Shaping a nanobody against a Nudix hydrolase

A tryptophan, flanked on its helix by a glutamine and a glutamate, is the landmark of this site on a Nudix hydrolase from Rhodobacterales. All structures and binding outcomes here are computed, and none comes from an assay.

Target sequence: MAALCHRGQGDAKEYLLVTSRDTGRWIIPKGWPIRGLSSNETALQEAWEEAGVTKGRASERPIGMYTYQKRRDTGLCIPVETLVYSVSVAEVADEFPEVEERTRKWVNAADAAEMVQEPELKAILRDQ

Starting nanobody: EVQLVESGGGLVQAGGSLRLSCVASGIILGNYPHAWYRQPPGNERDWVATIYRDKTFYADSVKGRFTVSRDNAKNTLYLQMNSLEPEDTATYYCWDLVRQIWGQGTLVTVSS

Predicted structure:
């Protein structure tokens, strides 16, 4: 599950990107299904863990899907399909679980689409 | 029916201690992120502390005085408040981050 976190309205609307821990590429918060959580709750927990989102509302249904490449310990990359949930953010924290491992940045949709690498994720951002 | 219910608030003298409890029903607290917030009279809710798995995070104003903990067997979140000051007077709320649920609050009044 992935969280497309956003704040603001109209021309001021911004999207929250973080750097991946392995390569430093710009991504949105994402992770595997979590036992005991629904898919949108999982998106909120990943947004907290990776980007410090403390208050937000996740959509009930995904707004899209994209595939990314995950590098395994062996060096082998596998494709991973990820559902994307929209998260309207009310609050972020400066201290959060992965603050020392990731950089986060608020950017407009056009800049976000240029910064991420996955074609389907670019398309989701450009439809915003 | 999912609920978070705070208790343990009351009147305490400056320098005193209180332990707040937040009992969850209809959900399991588990290792999911949970927080304490407080709302001083006439002000907005301010973040106090967060617990997630084995990690805790604190606002600067409470570091060294407050400790957040969780007892999963009792499905209860705790806030141990030591060296209380009049500025700590507020209604204290627990927050389930992933489920976006507030408790009803418990009032703490610290007299000088």
């Amino acid at each position: 599950m992935a969280a497309l976190c956003h704040r603001g309205q109209g021309d001021a609307k911004e999207y929250l990107l973080v750097t991946s821990r392995d390569t430093g590429r710009w991504i949105i918060p994402k992770g595997w299904p979590i036992r005991g959580l629904s898919s949108n709750e999982t998106a909120l927990q990943e947004a907290w863990e990776e980007a410090g989102v403390t208050k937000g509302r996740a959509s009930e249904r995904p707004i899209g899907m994209y595939t990314y490449q995950k590098r395994r310990d062996t060096g082998l990359c596998i494709p991973v399909e990820t559902l994307v949930y929209s998260v309207s953010v009310a609050e972020v924290a400066d201290e959060f679980p992965e603050v020392e491992e990731r950089t986060r940045k608020w950017v407009n949709a056009a800049d976000a689409a240029e910064m991420v690498q996955e074609p389907e994720l670019k398309a989701i951002l450009r439809d915003q | 029916e999912v609920q978070l219910v705070e208790s343990g608030g009351g009147l305490v003298q400056a320098g005193g201690s209180l332990r707040l409890s937040c009992v969850a029903s209809g959900i399991i607290l588990g290792n999911y992120p949970h927080a304490w917030y407080r709302q001083p009279p006439g002000n907005e809710r301010d973040w106090v502390a967060t617990i997630y798995r084995d990690k805790t995070f604190y606002a600067d104003s409470v570091k060294g005085r407050f400790t957040v903990s969780r007892d999963n067997a009792k499905n209860t979140l705790y806030l141990q408040m030591n060296s209380l000051e009049p500025e700590d007077t507020a209604t204290y709320y627990c927050w389930d981050l992933v489920r976006q649920i507030w408790g009803q609050g418990t009032l703490v009044t610290v007299s000088s």

Numbering is sequential along each chain, not by an antibody scheme. The tryptophan is target W48, and the starting binder surrounds it with P33 from CDR1, T50, Y52 and F57 from CDR2, and L97 from CDR3. Binder framework residues meet the neighbouring target strand around K55. Each round mutates the parent sequence, meaning the best design so far, and is judged against it.

Round 1. What does L97Y do in the binder's CDR3?

Result: The predicted effect is strongly negative. The leucine rests against target W48 and T54, whereas the tyrosine variant cannot be placed with confidence. A larger, rigid ring may not fit between helix and strand.

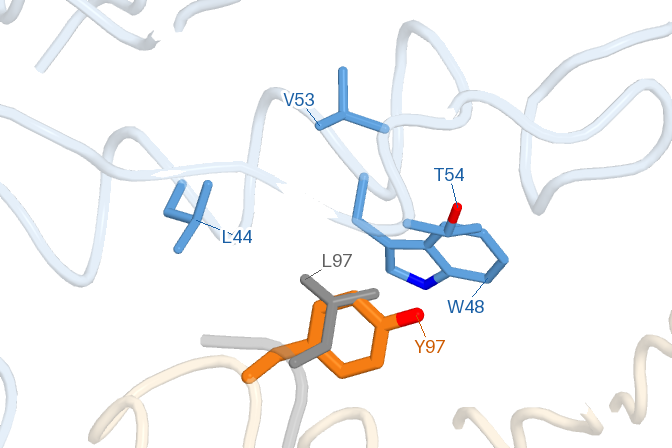
L97Y beside target L44, W48, V53 and T54, with the old side chain gray, the new one orange and target residues blue. Dashes in these pictures mark polar contacts in a single prediction; the text follows the consensus of the predictions, so the two can differ.

Round 2. How does D54G in CDR2 fare?

Result: It is predicted to be highly deleterious. No reliable binding mode emerges, yet binder D54 has no steady target contact to lose, so contacts do not explain this.

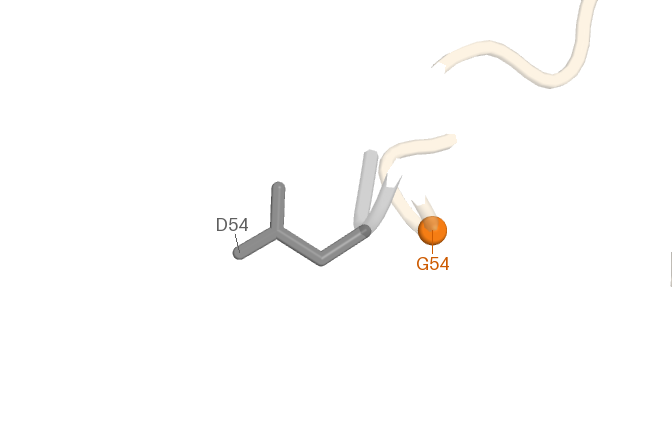
D54G, with no target residue near enough to draw.

Round 3. What happens with R53K in CDR2?

Result: The mutation is predicted to be about neutral. The arginine forms a salt bridge with target E49. Lysine keeps the positive charge but only grazes that glutamate, at no evident cost.

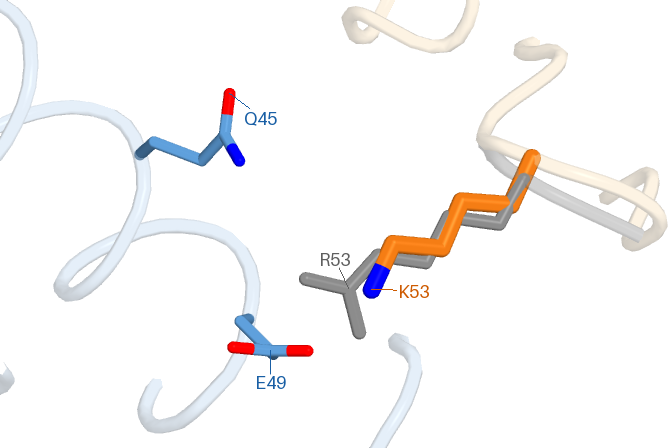
R53K with target Q45 and E49.

Round 4. What is the effect of L97N in CDR3?

Result: The modelled interaction gets much weaker. Leucine's contacts with target W48 and T54 give way to an uncertain placement of the binder. Asparagine is similar in size but polar, probably a poor partner for the tryptophan ring.

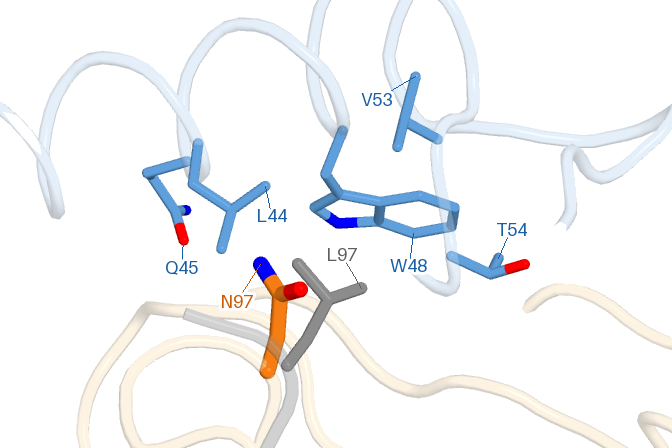
L97N among target L44, Q45, W48, V53 and T54.

Round 5. And L97T at the same position?

Result: This variant is expected to be a far weaker binder, and its pose is unresolved. Threonine is shorter and more polar, and may fail to cover the target surface that leucine reaches.

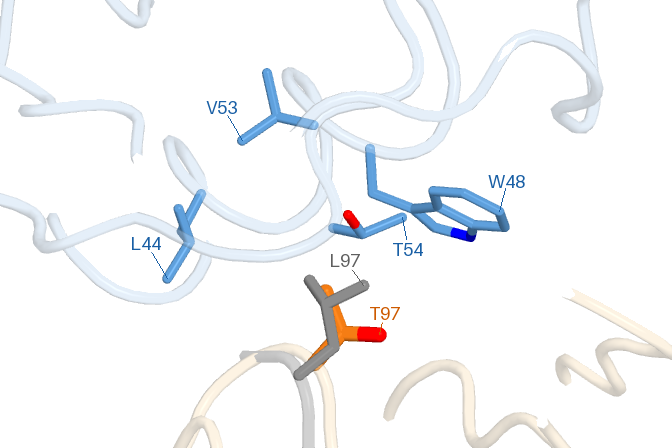
L97T near target L44, W48, V53 and T54.

Round 6. What comes of H34T+D54G+V98L, one mutation in each CDR?

Result: The predicted effect is strongly positive, and this becomes the parent sequence. Binder V98 touches target Q45, while the longer leucine also reaches the hydrophobic L37 and L44. Binder positions 34 and 54 make no steady target contact before or after.

Elsewhere, binder Y37 trades its hydrogen bond to target E91 for bonds to the side chain and backbone of T54, which binder W47 now also touches. Binder Y32 loses its hydrogen bond to the target R35 backbone, and binder P33 leaves target Q45. This round alone cannot assign credit, but it shows that D54G, damaging by itself, can be carried in this combination.

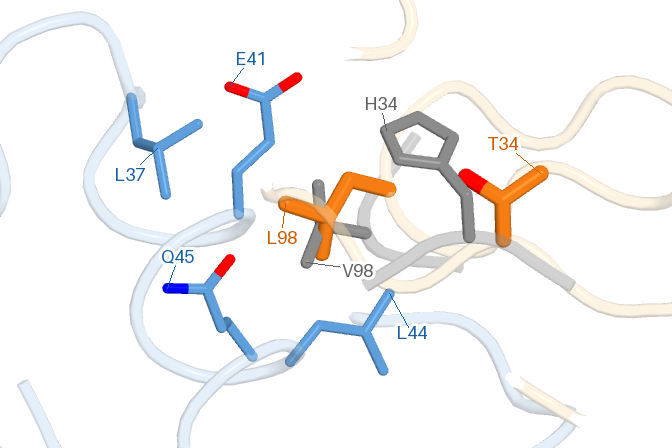
V98L and H34T, with target L37, E41, L44 and Q45.

Round 7. How does CDR2 respond to Y52R+T56H+F57I?

Result: The modelled interaction becomes far weaker, with no dependable pose. In the parent sequence, binder Y52 hydrogen bonds to target Q45 and E49 and lies against W48 and P97. Binder F57 covers target W48, E95, F96 and P97, while binder T56 only brushes E95. Losing both rings is a plausible cause, though the mutations cannot be separated.

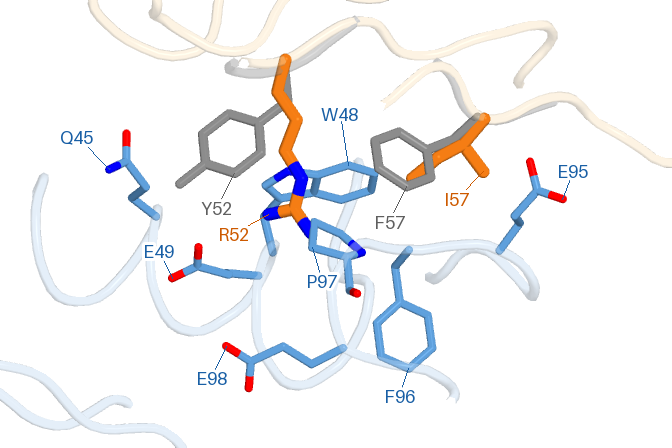
Y52R and F57I, laid onto the earlier design's pose, with target Q45, W48, E49 and E95 to E98.

Round 8. What if L98V restores the starting residue in CDR3?

Result: The reversal is predicted to be strongly deleterious. Leucine spans target L37, L44 and Q45, and with valine the complex is no longer confidently modelled. This isolates one part of round 6: alongside the other two mutations, leucine matters, probably for its reach.

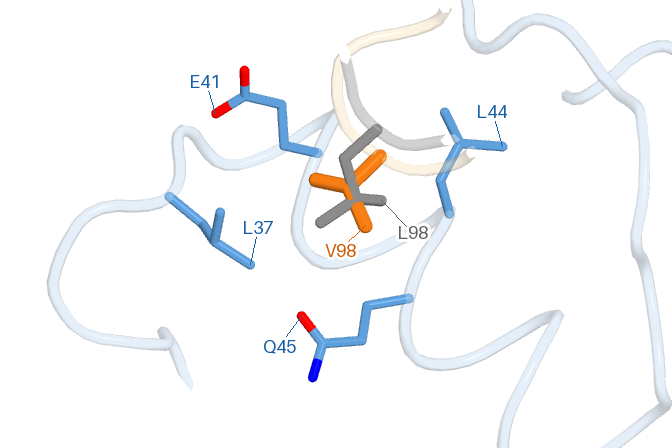
L98V facing target L37, E41, L44 and Q45.

Round 9. What does F57Y do in CDR2?

Result: The variant is expected to be a stronger binder and becomes the parent sequence. Tyrosine keeps phenylalanine's contacts with target W48, E95, F96 and P97, and binder W95 picks up contact with target K55, as in the starting design. The added hydroxyl shows no hydrogen bond to the target, so the source of the gain is unclear.

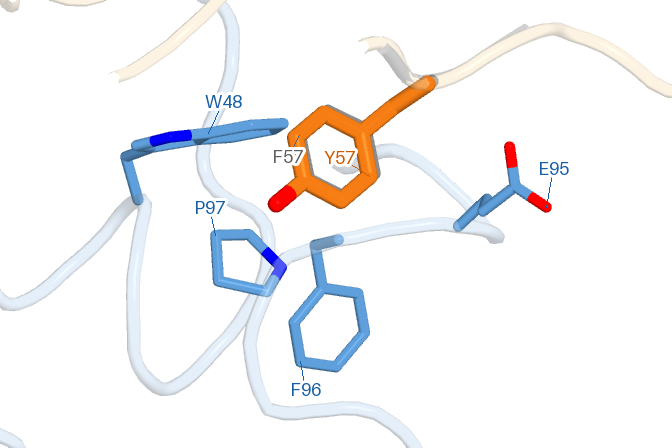
F57Y with target W48, E95, F96 and P97.

Round 10. What follows from T56K in CDR2?

Result: The predicted effect is sharply negative. Threonine has only a marginal contact with target E95, and the lysine variant finds no convincing pose. The contacts offer no explanation, but a positive charge near a glutamate is evidently no guarantee of a gain.

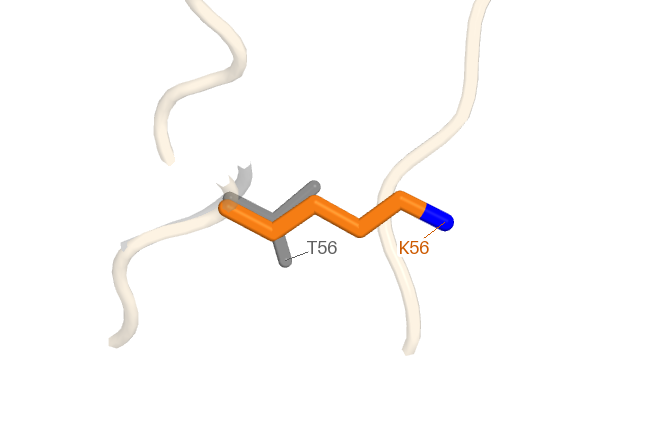
T56K laid onto the earlier design's pose, with no target residue close enough to draw.

Round 11. How does W95T in CDR3 turn out?

Result: A much weaker binder is expected, and its position on the target is uncertain. The tryptophan hydrogen bonds to the backbone of target T54 and leans on K55. Threonine is probably too small to do both jobs.

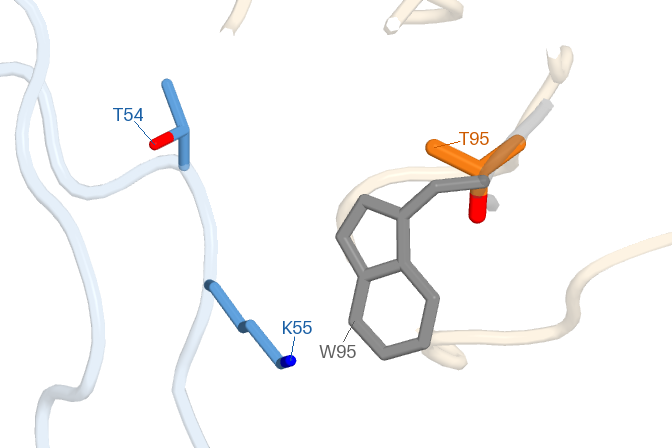
W95T beside target T54 and K55.

Round 12. What about L98M in CDR3?

Result: The modelled interaction weakens greatly. Methionine keeps leucine's contacts with target L37, L44 and Q45 and adds E41, so touching more residues is not necessarily better. Leucine's branched shape may fit better than a flexible chain, though the contacts do not establish this.

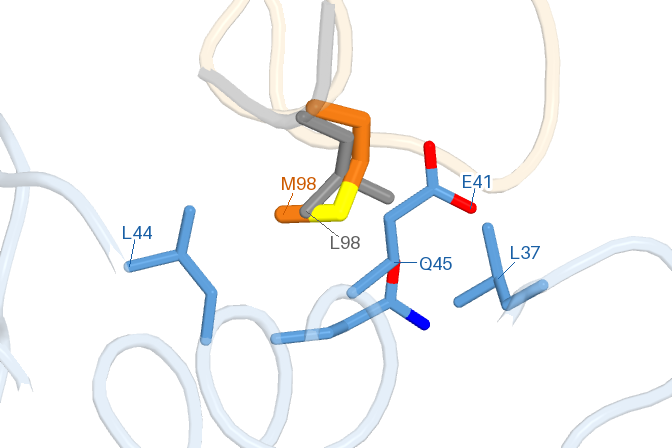
L98M with target L37, E41, L44 and Q45.

Round 13. What does L97A do in CDR3?

Result: It is predicted to be severely deleterious. In this parent sequence the leucine sits against target L44 and K55, and alanine leaves the pose in doubt. With larger, smaller and more polar replacements all losing, the position seems to need both leucine's size and its hydrophobicity.

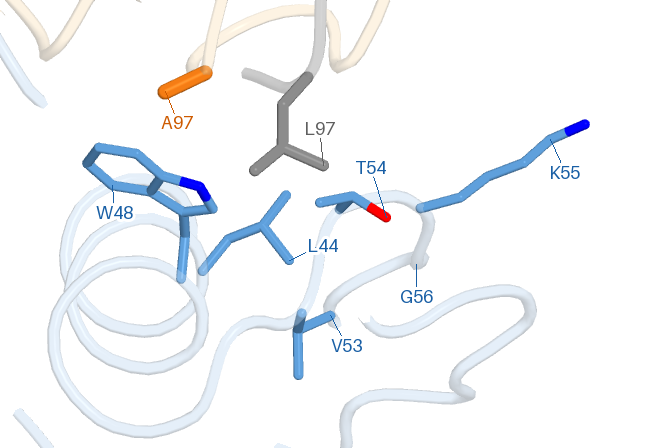
L97A among target L44, W48 and V53 to G56.

Round 14. How does R53H in CDR2 compare?

Result: The predicted effect is negative, and large. Arginine pairs with target E49, whereas the histidine variant has no trustworthy placement. Histidine is shorter and mostly uncharged at neutral pH, so it probably cannot sustain the salt bridge.

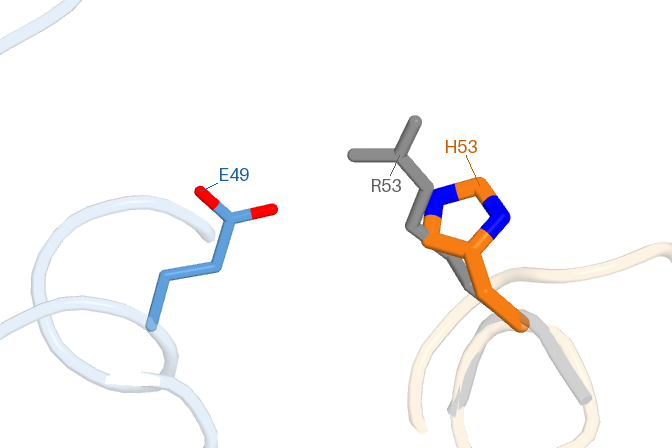
R53H opposite target E49.

Round 15. What does R53K do in the current parent sequence?

Result: It is predicted to be beneficial and is carried forward. Lysine now keeps the salt bridge to target E49, which it hardly reached in round 3. The intervening mutations may position it better, although its advantage over arginine is not apparent from the contacts.

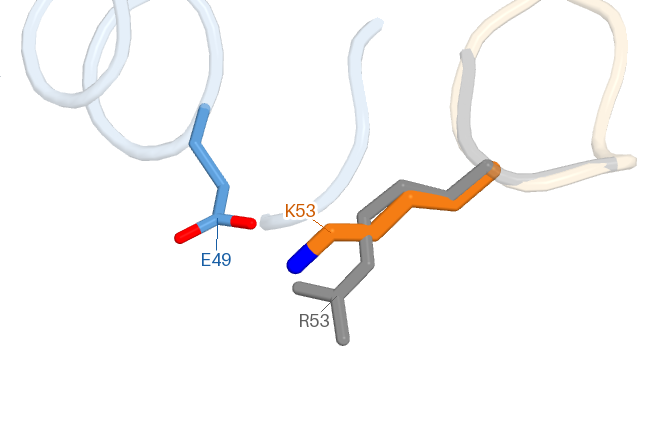
R53K opposite target E49.

Round 16. What happens with Y32L+P33L+Y52G across CDR1 and CDR2?

Result: The modelled interaction gets much weaker, and no pose is well supported. In the parent sequence, binder Y32 touches target L37 and binder P33 touches target W48. Glycine also removes the ring and hydroxyl with which binder Y52 engages target Q45, W48, E49 and P97. Any of the three mutations could be responsible.

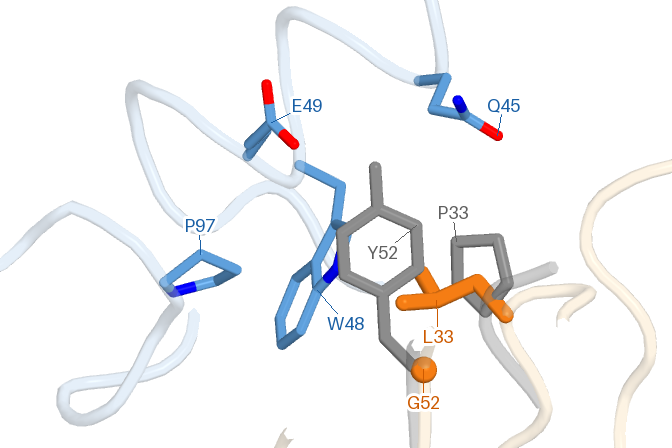
Y52G and P33L, laid onto the earlier design's pose, with target Q45, W48, E49 and P97.

The best design overall comes from round 15 and carries H34T+R53K+D54G+F57Y+V98L. It is expected to be a far stronger binder than the start, and its interface is predicted with confidence.

Final nanobody: EVQLVESGGGLVQAGGSLRLSCVASGIILGNYPTAWYRQPPGNERDWVATIYKGKTYYADSVKGRFTVSRDNAKNTLYLQMNSLEPEDTATYYCWDLLRQIWGQGTLVTVSS

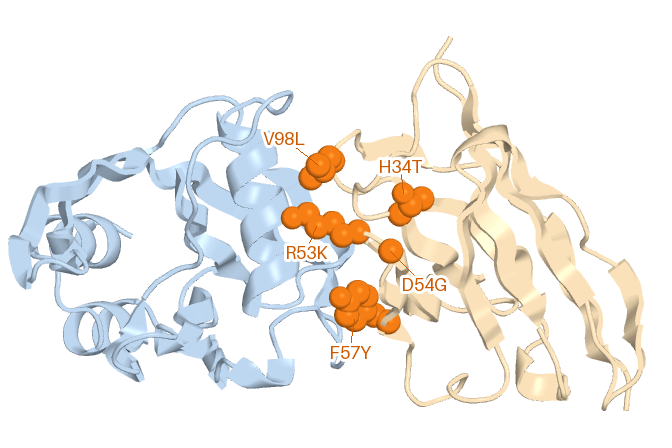
The whole final complex, target pale blue and binder pale orange, with side chains that differ from the start as orange spheres.

Against this target, the predictions favor aromatic rings around W48. Binder position 57 does better with tyrosine than phenylalanine, and binder Y52 adds hydrogen bonds to target Q45 and E49, though it is only ever mutated together with other residues. Target E49 calls for a long, positively charged side chain at binder position 53, preferably lysine in the final background. The hydrophobic surface around target L37 and L44 favors leucine at binder position 98, with another leucine at 97. Along the target's T54 to K55 strand, the models favor the large, hydrogen-bonding W95 of the binder, accompanied by framework Y37 and W47.

The predictions argue against shrinking binder W95, replacing either leucine with the alternatives tried, putting histidine at 53 or lysine at 56, and introducing D54G alone. They also favor judging each mutation in its own background, since the same change can fare differently as the sequence around it changes.